Target, an aminopeptidase: MRDRRIDRWADVLVNYALQAKSGQHAVIVGEYEALPLIEASYEKFIQKGVVVDVVMSPSAFKETLFAYASDELLSTPSPVTQYIADHCDLYLAIGAEGNSKLLSGVDPKRQAMASQARQPVLEAILNRAAAGKMRWSYTMFPTAAAAQDAEMGTKAYEEMIFNLGALNQEDPVAHWKKVEAEQQKIIDYLSDKHELRFRNPMGTDLRVNISGMKWVNCCGKINFPDGEVYTGPNLKASDGGVNGIARYSFPTLYRNTEVHEIELKFEKGAVVEANASKGQEFLREMIAQDAGAKFVGEIAIGTNYQMTTVTKNILFDEKFGGTFHLALGKGYPQTGNTNASALHWDMIFDLRNGGSITADEKEFYRDGQFLNL

Starting binder, a 64-residue minibinder: DDDDDREAAKKEFLSALAEFAAENPDSVDDSELKDFLAKHSDLFGDDITLEEFRSLFNILKLMI

Predicted complex (target, then binder):
Amino acid sequence: MRDRRIDRWADVLVNYALQAKSGQHAVIVGEYEALPLIEASYEKFIQKGVVVDVVMSPSAFKETLFAYASDELLSTPSPVTQYIADHCDLYLAIGAEGNSKLLSGVDPKRQAMASQARQPVLEAILNRAAAGKMRWSYTMFPTAAAAQDAEMGTKAYEEMIFNLGALNQEDPVAHWKKVEAEQQKIIDYLSDKHELRFRNPMGTDLRVNISGMKWVNCCGKINFPDGEVYTGPNLKASDGGVNGIARYSFPTLYRNTEVHEIELKFEKGAVVEANASKGQEFLREMIAQDAGAKFVGEIAIGTNYQMTTVTKNILFDEKFGGTFHLALGKGYPQTGNTNASALHWDMIFDLRNGGSITADEKEFYRDGQFLNL
Amino acid sequence: DDDDDREAAKKEFLSALAEFAAENPDSVDDSELKDFLAKHSDLFGDDITLEEFRSLFNILKLMI
């Protein structure tokens, strides 16, 4: 009998993320190792009156492909895969790592041939979604291999993933609809504000100009689970947009280098002092690599309160409820921040115990929690 | 012409993404994905978000 939390996961993907409607055509693309979630998602689509096709392969087929295929075959696109991307209404991708080293011995040139052959599929997905003709979502089903890579027991890893998705709750669809709506209220509240001020007991006192900047609501639609709202500082402000101190970051692993307890001092948008208890020289080298690396490209608030421990995986840790993060380097143009750099490095700072955020000198966040808006 | 230039840049970016995925057949840290995005941001402008980039990268890895 399938774990009820997998049925809840499928319910979130089908009804929240993809917003499936009767009469649509959906495709589930997945690895065999994710079969329980593939089956549950199929059931939810059928119950919704959706026509469903499933493209599912064992991970071992990739080894067979590279062992026996000619270069010409590797470069030949699949007409079925392309047809589905060109025509389906809903594209659900469910990953599951069966062996994280599966292709480590394969010639990179041959892997590039296979990847290039699939570029038109990605292009179709992106273009059709932008035109409003398709919705897609990606999720990763937990496996023993993924748990091993995270340095966790399999059950502990599974429980972490279920928690991050709010899948222990009876109605996680209602939960994620609430997350979306609450994060949108925060964004709407901040949309006409000019300055954020972050403070914590460790010595953070950071002022960030957000005048005219646009926020992004990361609420689990395209990637599930999720949980953050982000923008970029207005670096064109007369005061440079970022001033003060951010102190002390969570431990991080960046470009295979551990860096601990980052402290940054900003004057007129630029880092003027950078310290760390471990990895300080590396930190300073990264900031010096080009003209934009000393400026902030992103400012964000993590909103996933199901997360309870630092994992050192930035994908999970940046979503941690009760934190903010900033990224040195390249900004994301959709926010209005156009800082140019080869760097984009997120640094996460704790607001849980005694932390606060004000917007135009009015407190809206205290002790890791949003106040009533 | 501007629309044609943007479509060509998007295709070039997606092609570079495919090469990056092939050169990194194992798990990839989010920091490595963000570095790639930063290096190639001039190719895509406002056409693709970080969330779309992550999702498409993972879909590409899945399809192989």

The binder lays three helices against the target. Helix 1 runs along the target's Q111 to N127 stretch, and helix 2 meets polar and charged residues such as Y254, R255, E318 and D346. Helix 3 faces a largely nonpolar surface that includes Y91, L122, W136 and Y138. All the structures and binding outcomes described here come from computation, and none has been measured. Each design is made from, and compared with, the current lead, which at first is the starting binder.

## Design 1: P25→L

Problem: The binder's P25, in the loop after helix 1, rests against the target's L103. What does a leucine do here?

Solution: Predicted affinity is essentially unchanged, and the lead stays. L25 keeps L103 and also reaches the target's Q111, but the binder's neighboring D26 trades its salt bridge to K101 for other contacts. The gains and losses may cancel.

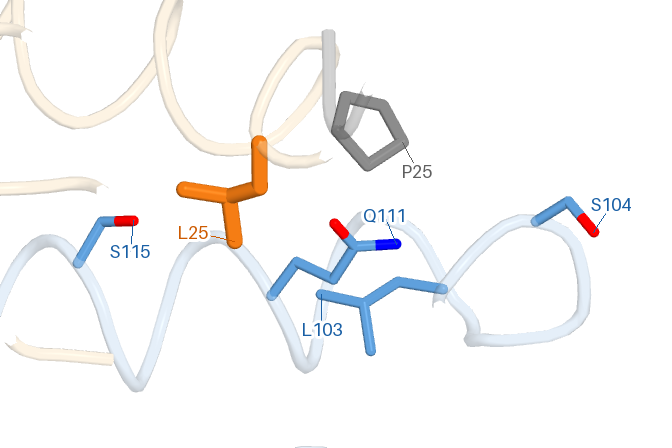
P25→L near the target's L103 and Q111, with the old side chain gray, the new one orange and target residues blue. In every panel, a dashed line is a polar contact in that particular model; the text counts only contacts that most of the models share.

## Design 2: G45→A

Problem: The binder's G45, in the loop before helix 3, only grazes the target's P333. Does adding a methyl group matter?

Solution: The mutation is predicted to leave binding about the same and is not kept. A45 merely brushes the target's Q334, so this position probably lies too far out for a methyl to count.

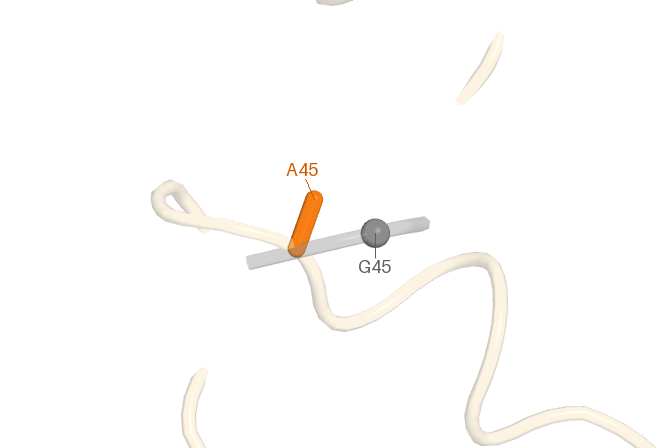
G45→A, with no target residue close enough to be drawn.

## Design 3: E7→H

Problem: E7, early in the binder's helix 1, sits near the target's E123, and both are negative. What follows from a histidine?

Solution: Predicted affinity holds level, so the lead stands. H7 removes the pairing of like charges but finds no lasting partner. Water probably screens the original repulsion, leaving little to gain.

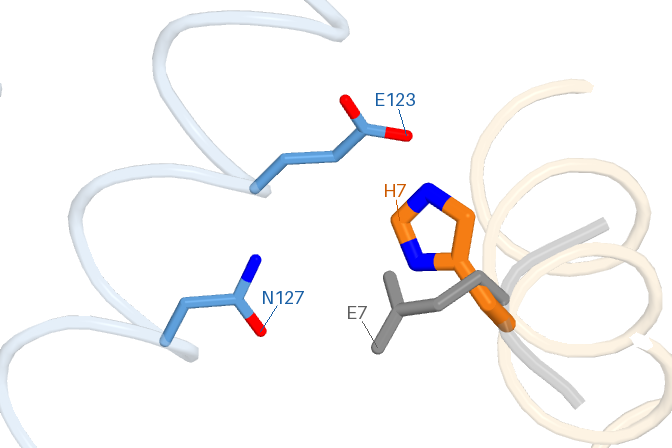
E7→H beside the target's E123 and N127.

## Design 4: A18→S

Problem: A18, in the binder's helix 1, lies against the target's S115 and Q116. How does a serine fare among these polar neighbors?

Solution: The design is expected to bind about as well as the lead and is set aside. S18 touches S115, loses Q116 and makes no hydrogen bond to the target. The two small side chains seem interchangeable here.

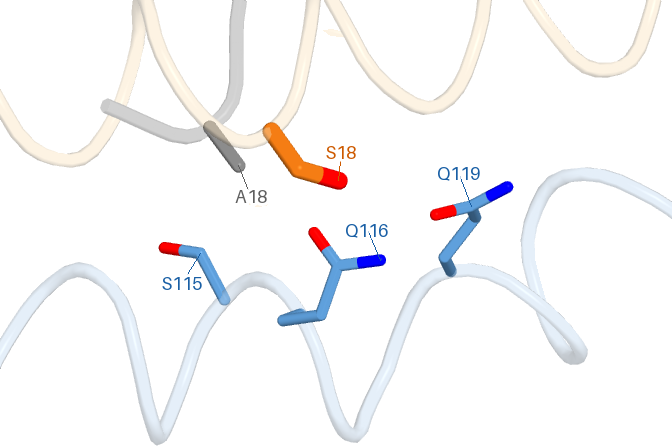
A18→S facing the target's S115, Q116 and Q119.

## Design 5: L14→V

Problem: The binder's L14, also in helix 1, leans on the target's Q119 and E123. What happens with the shorter, branched valine?

Solution: No clear change in binding is predicted, and leucine stays. V14 keeps both neighbors and adds the target's L122, while the binder's K10 loses its hydrogen bond to N127. The helix appears to accommodate either nonpolar residue.

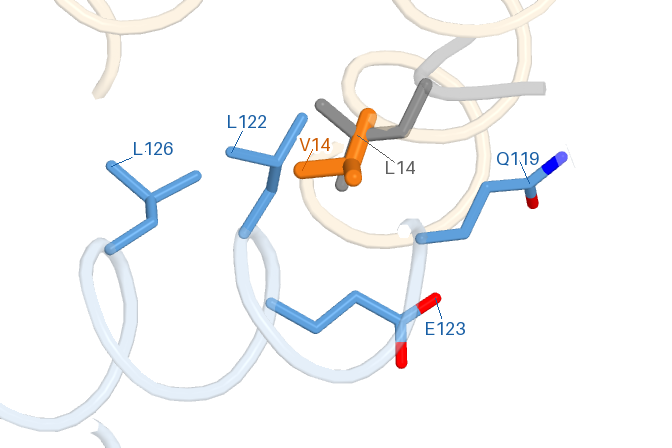
L14→V among the target's Q119, L122, E123 and L126.

## Design 6: K34→S and E52→Y

Problem: The binder's K34, in helix 2, forms salt bridges with the target's E318 and D346 and lies against H344. Its E52, in helix 3, touches the target's W136. What do serine at 34 and tyrosine at 52 do together?

Solution: The pair is predicted to impair binding and is dropped. S34 hardly reaches H344, and the salt bridges vanish. Y52 contacts L126 as well as W136, but the binder's S55 loses its hydrogen bond to W136. Taking a positive charge away from acidic partners is a plausible cause, though the mutations' effects cannot be separated.

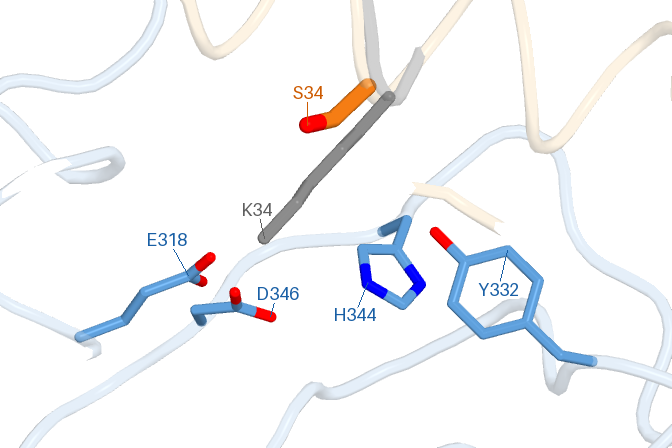
K34→S near the target's E318, H344 and D346.

## Design 7: L50→P

Problem: L50 opens the binder's helix 3 and sits against the target's Y332. What does a proline do in its place?

Solution: Predicted affinity increases, and this design becomes the current lead. P50 still meets Y332, and the contact shifts elsewhere also occur in design 6, so contacts do not explain the gain. Proline often suits the first turn of a helix, where its missing amide hydrogen costs little, and its rigid ring may help hold helix 3 in position.

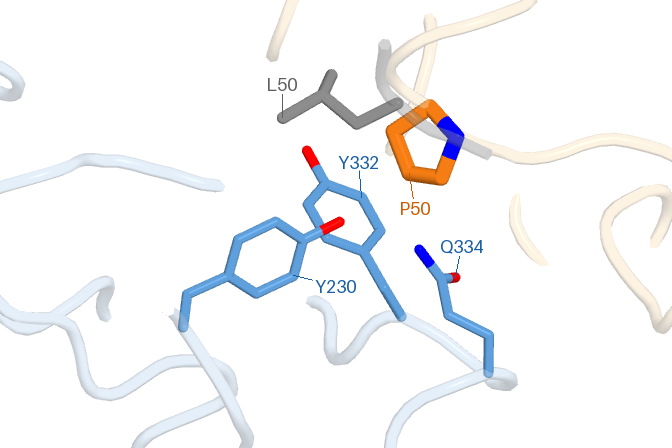
L50→P next to the target's Y230, Y332 and Q334.

## Design 8: E52→Q and I59→S

Problem: In the current lead's helix 3, E52 touches the target's W136 and I222, while I59 nestles among Y91, A93, W136 and Y138. What results from glutamine at 52 with serine at 59?

Solution: This is expected to be a much weaker binder, and neither mutation is kept. Q52 retains only W136, S59 scarcely reaches Y91 and A93, and the binder's L56 loses I125 and W136. A small polar residue probably leaves the nonpolar pocket underfilled, although this design alone cannot assign the blame.

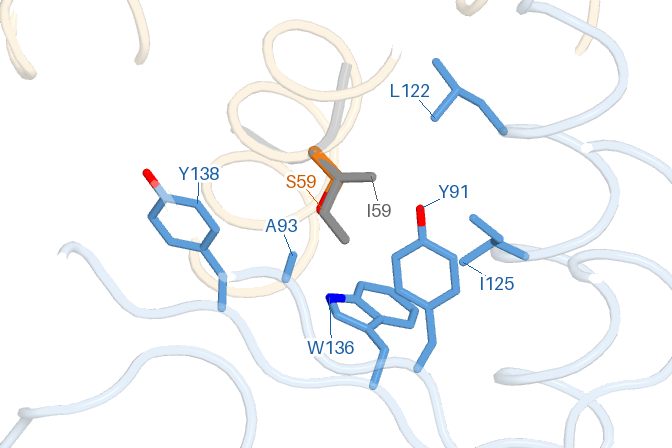
I59→S among the target's Y91, A93, W136 and Y138.

## Design 9: E52→Q

Problem: The lead still has E52 against the target's W136 and I222. What does glutamine do by itself?

Solution: It is predicted to boost binding, and the new lead carries P50 and Q52. Q52 keeps both contacts, and the binder's R54 now touches the target's N223. A neutral amide is likely easier than a charged carboxylate to shelter beside nonpolar groups. The result also points to I59→S as the source of the loss in design 8.

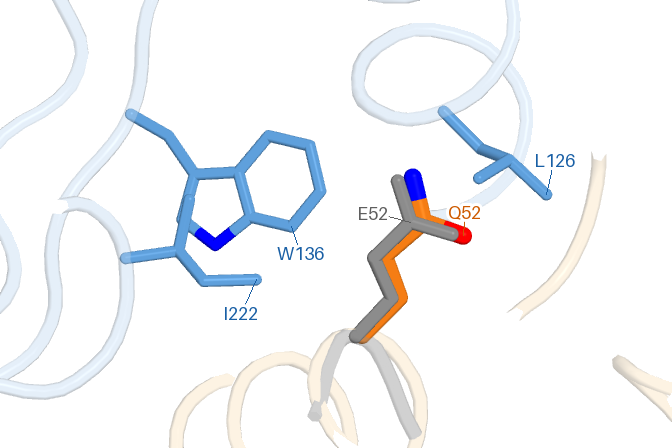
E52→Q beside the target's L126, W136 and I222.

## Design 10: L60→A

Problem: L60, late in the binder's helix 3, fits against the target's S115, R118 and L122. What is the effect of trimming it to alanine?

Solution: Predicted affinity decreases, so leucine remains. A60 makes only faint contact with L122, and the binder's L17 loses that residue too. A methyl group is probably too small to cover this part of the target's helix.

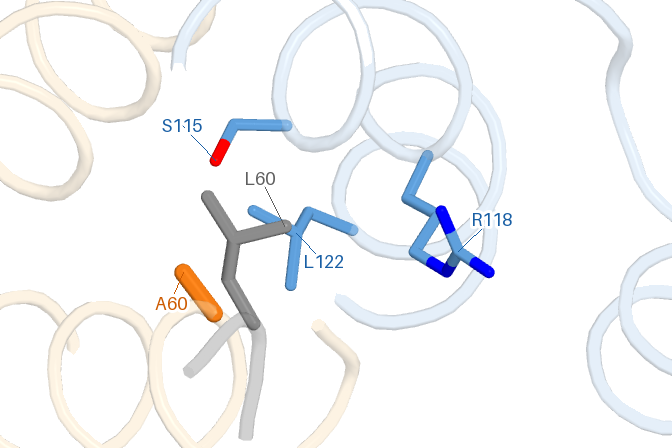
L60→A opposite the target's S115, R118 and L122.

## Design 11: N58→F

Problem: The binder's N58, in helix 3, lies against the target's Y138. How does an aromatic ring compare?

Solution: Binding is predicted to stay much as it is, and the lead is unchanged. F58 touches Y138 just as asparagine does, while the binder's R54 loses its contact with N223. The larger side chain finds no additional partner, which may be why it brings no benefit.

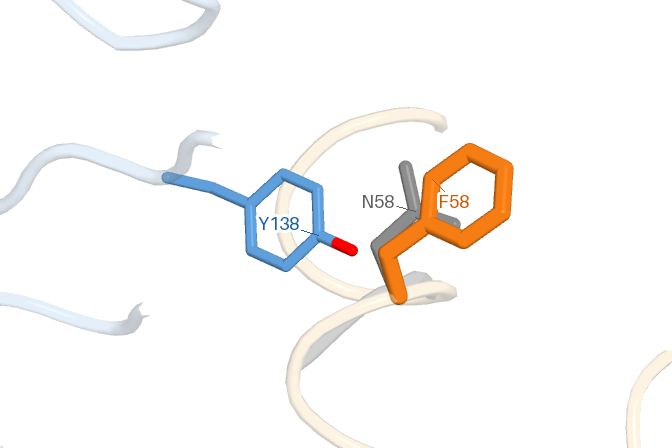
N58→F next to the target's Y138.

## Design 12: I64→V

Problem: I64, the binder's last residue, touches the target's F66, A114 and S115. Does removing one carbon matter?

Solution: Predicted affinity is about the same, and isoleucine is retained. V64 keeps A114 and exchanges F66 and S115 for R118. The chain's end may be free enough to settle in either arrangement.

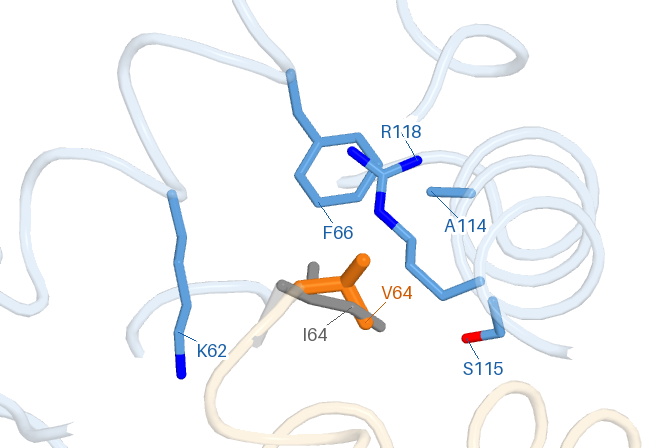
I64→V near the target's F66, A114, S115 and R118.

## Design 13: S41→Y

Problem: S41, late in the binder's helix 2, rests on the target's K330. What happens when it grows into a tyrosine?

Solution: The mutation is predicted to diminish binding and is discarded. Y41 leaves K330, lies against Y332 and P333, and hydrogen-bonds to Q334. However, the binder's F13 and L17 lose the target's L126 and L122. The bulky ring may shift the binder, buying local contacts at the expense of packing along helix 1.

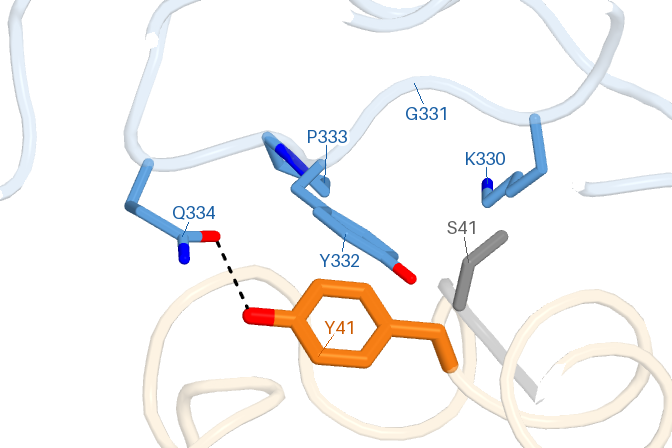
S41→Y along the target's K330, Y332, P333 and Q334.

## Design 14: A22→M and P25→Y

Problem: In the lead, A22 of helix 1 touches the target's A112, and P25 in the following loop touches L103 and Q111. How do methionine at 22 and tyrosine at 25 fare together?

Solution: The design is expected to be a weaker binder, so the lead stands. M22 moves to Q111, and Y25 keeps L103 while hydrogen-bonding to the target's K62. Again the binder's F13 and L17 lose L126 and L122. The added bulk may displace helix 1, but neither mutation can be singled out.

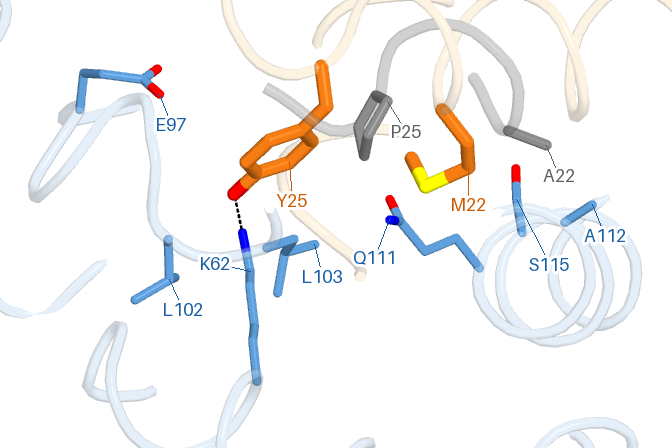
A22→M and P25→Y near the target's K62, L103, Q111 and A112.

## Design 15: K61→R

Problem: The binder's K61, near the end of helix 3, hydrogen-bonds through its backbone to the target's K62. What changes with arginine?

Solution: Predicted affinity hardly moves, and lysine stays. R61 preserves the backbone bond and adds a salt bridge to the target's E97. That pairing may only repay the cost of drawing the charged groups away from water.

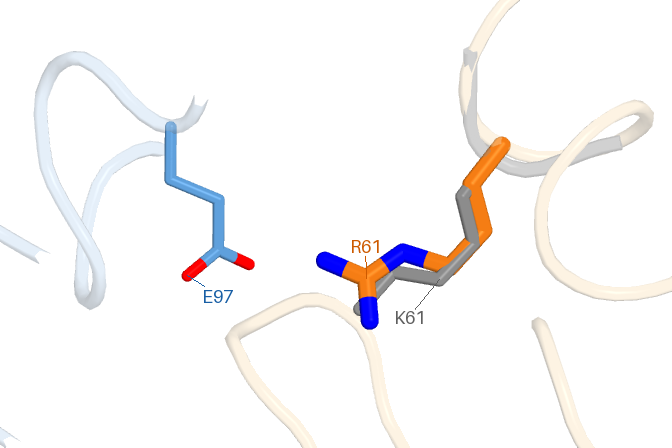
K61→R with the target's E97.

## Design 16: D30→Y and S55→V

Problem: The binder's D30, in helix 2, touches the target's L315 and hydrogen-bonds to the backbone of I314 and L315. Its S55, in helix 3, contacts W136 and I222, hydrogen-bonding to the former and to the backbone of the latter. What do tyrosine at 30 and valine at 55 bring?

Solution: Together they are predicted to improve binding, and both join the lead. Those hydrogen bonds disappear, but Y30 lies against I314 and L315, and V55 fits among W136, Y138 and I222. In helix 1, the binder's K11 gains a salt bridge to E123, though F13 and L17 lose their contacts here too, so that loss need not be decisive. Both mutations offer nonpolar surface to nonpolar neighbors, a likely reason for the gain, but their separate contributions are unknown.

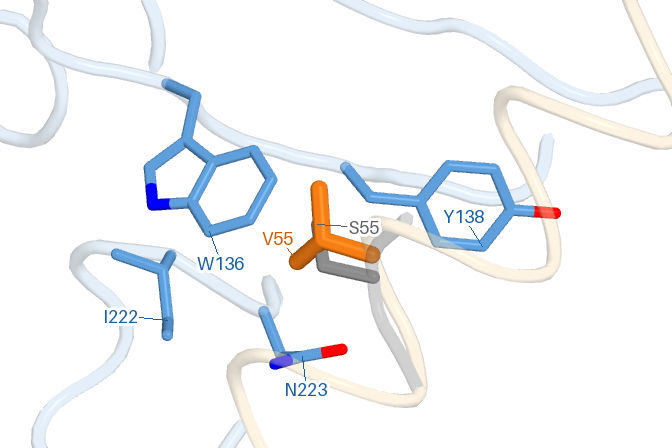
S55→V among the target's W136, Y138 and I222.

## What the target wants

The best design overall is design 16, which carries D30→Y, L50→P, E52→Q and S55→V. Its modelled interface is confident, and it is expected to be a much stronger binder than the starting sequence.

Final binder: DDDDDREAAKKEFLSALAEFAAENPDSVDYSELKDFLAKHSDLFGDDITPEQFRVLFNILKLMI

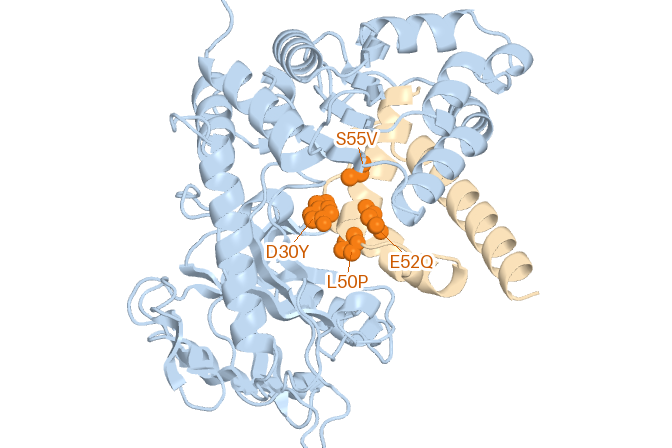
The final complex, with the target pale blue, the binder pale orange and side chains that differ from the start as orange spheres.

The predictions favor a well-filled nonpolar face on the binder's helix 3, with I59 against the target's Y91, I125 and W136, and L60 against S115 and L122. The binder's L56, L62 and M63 extend that face, though they are never varied. Proline is preferred to leucine at position 50, and neutral glutamine to glutamate at 52. Tyrosine at 30 and valine at 55 are favored as a pair, covering the target's I314 and L315 and its patch of W136, Y138 and I222. A positive residue at 34, facing the target's E318 and D346, looks worth keeping, although the evidence comes from a double mutation.

The predictions argue against shrinking binder positions 59 or 60, placing tyrosine at 41, or enlarging 22 and 25 together. The single mutations tried at 7, 14, 18, 25, 45, 58, 61 and 64 make little predicted difference. An extra hydrogen bond or salt bridge is no guarantee of better predicted binding, and this target appears to respond most to how closely its nonpolar surface is matched.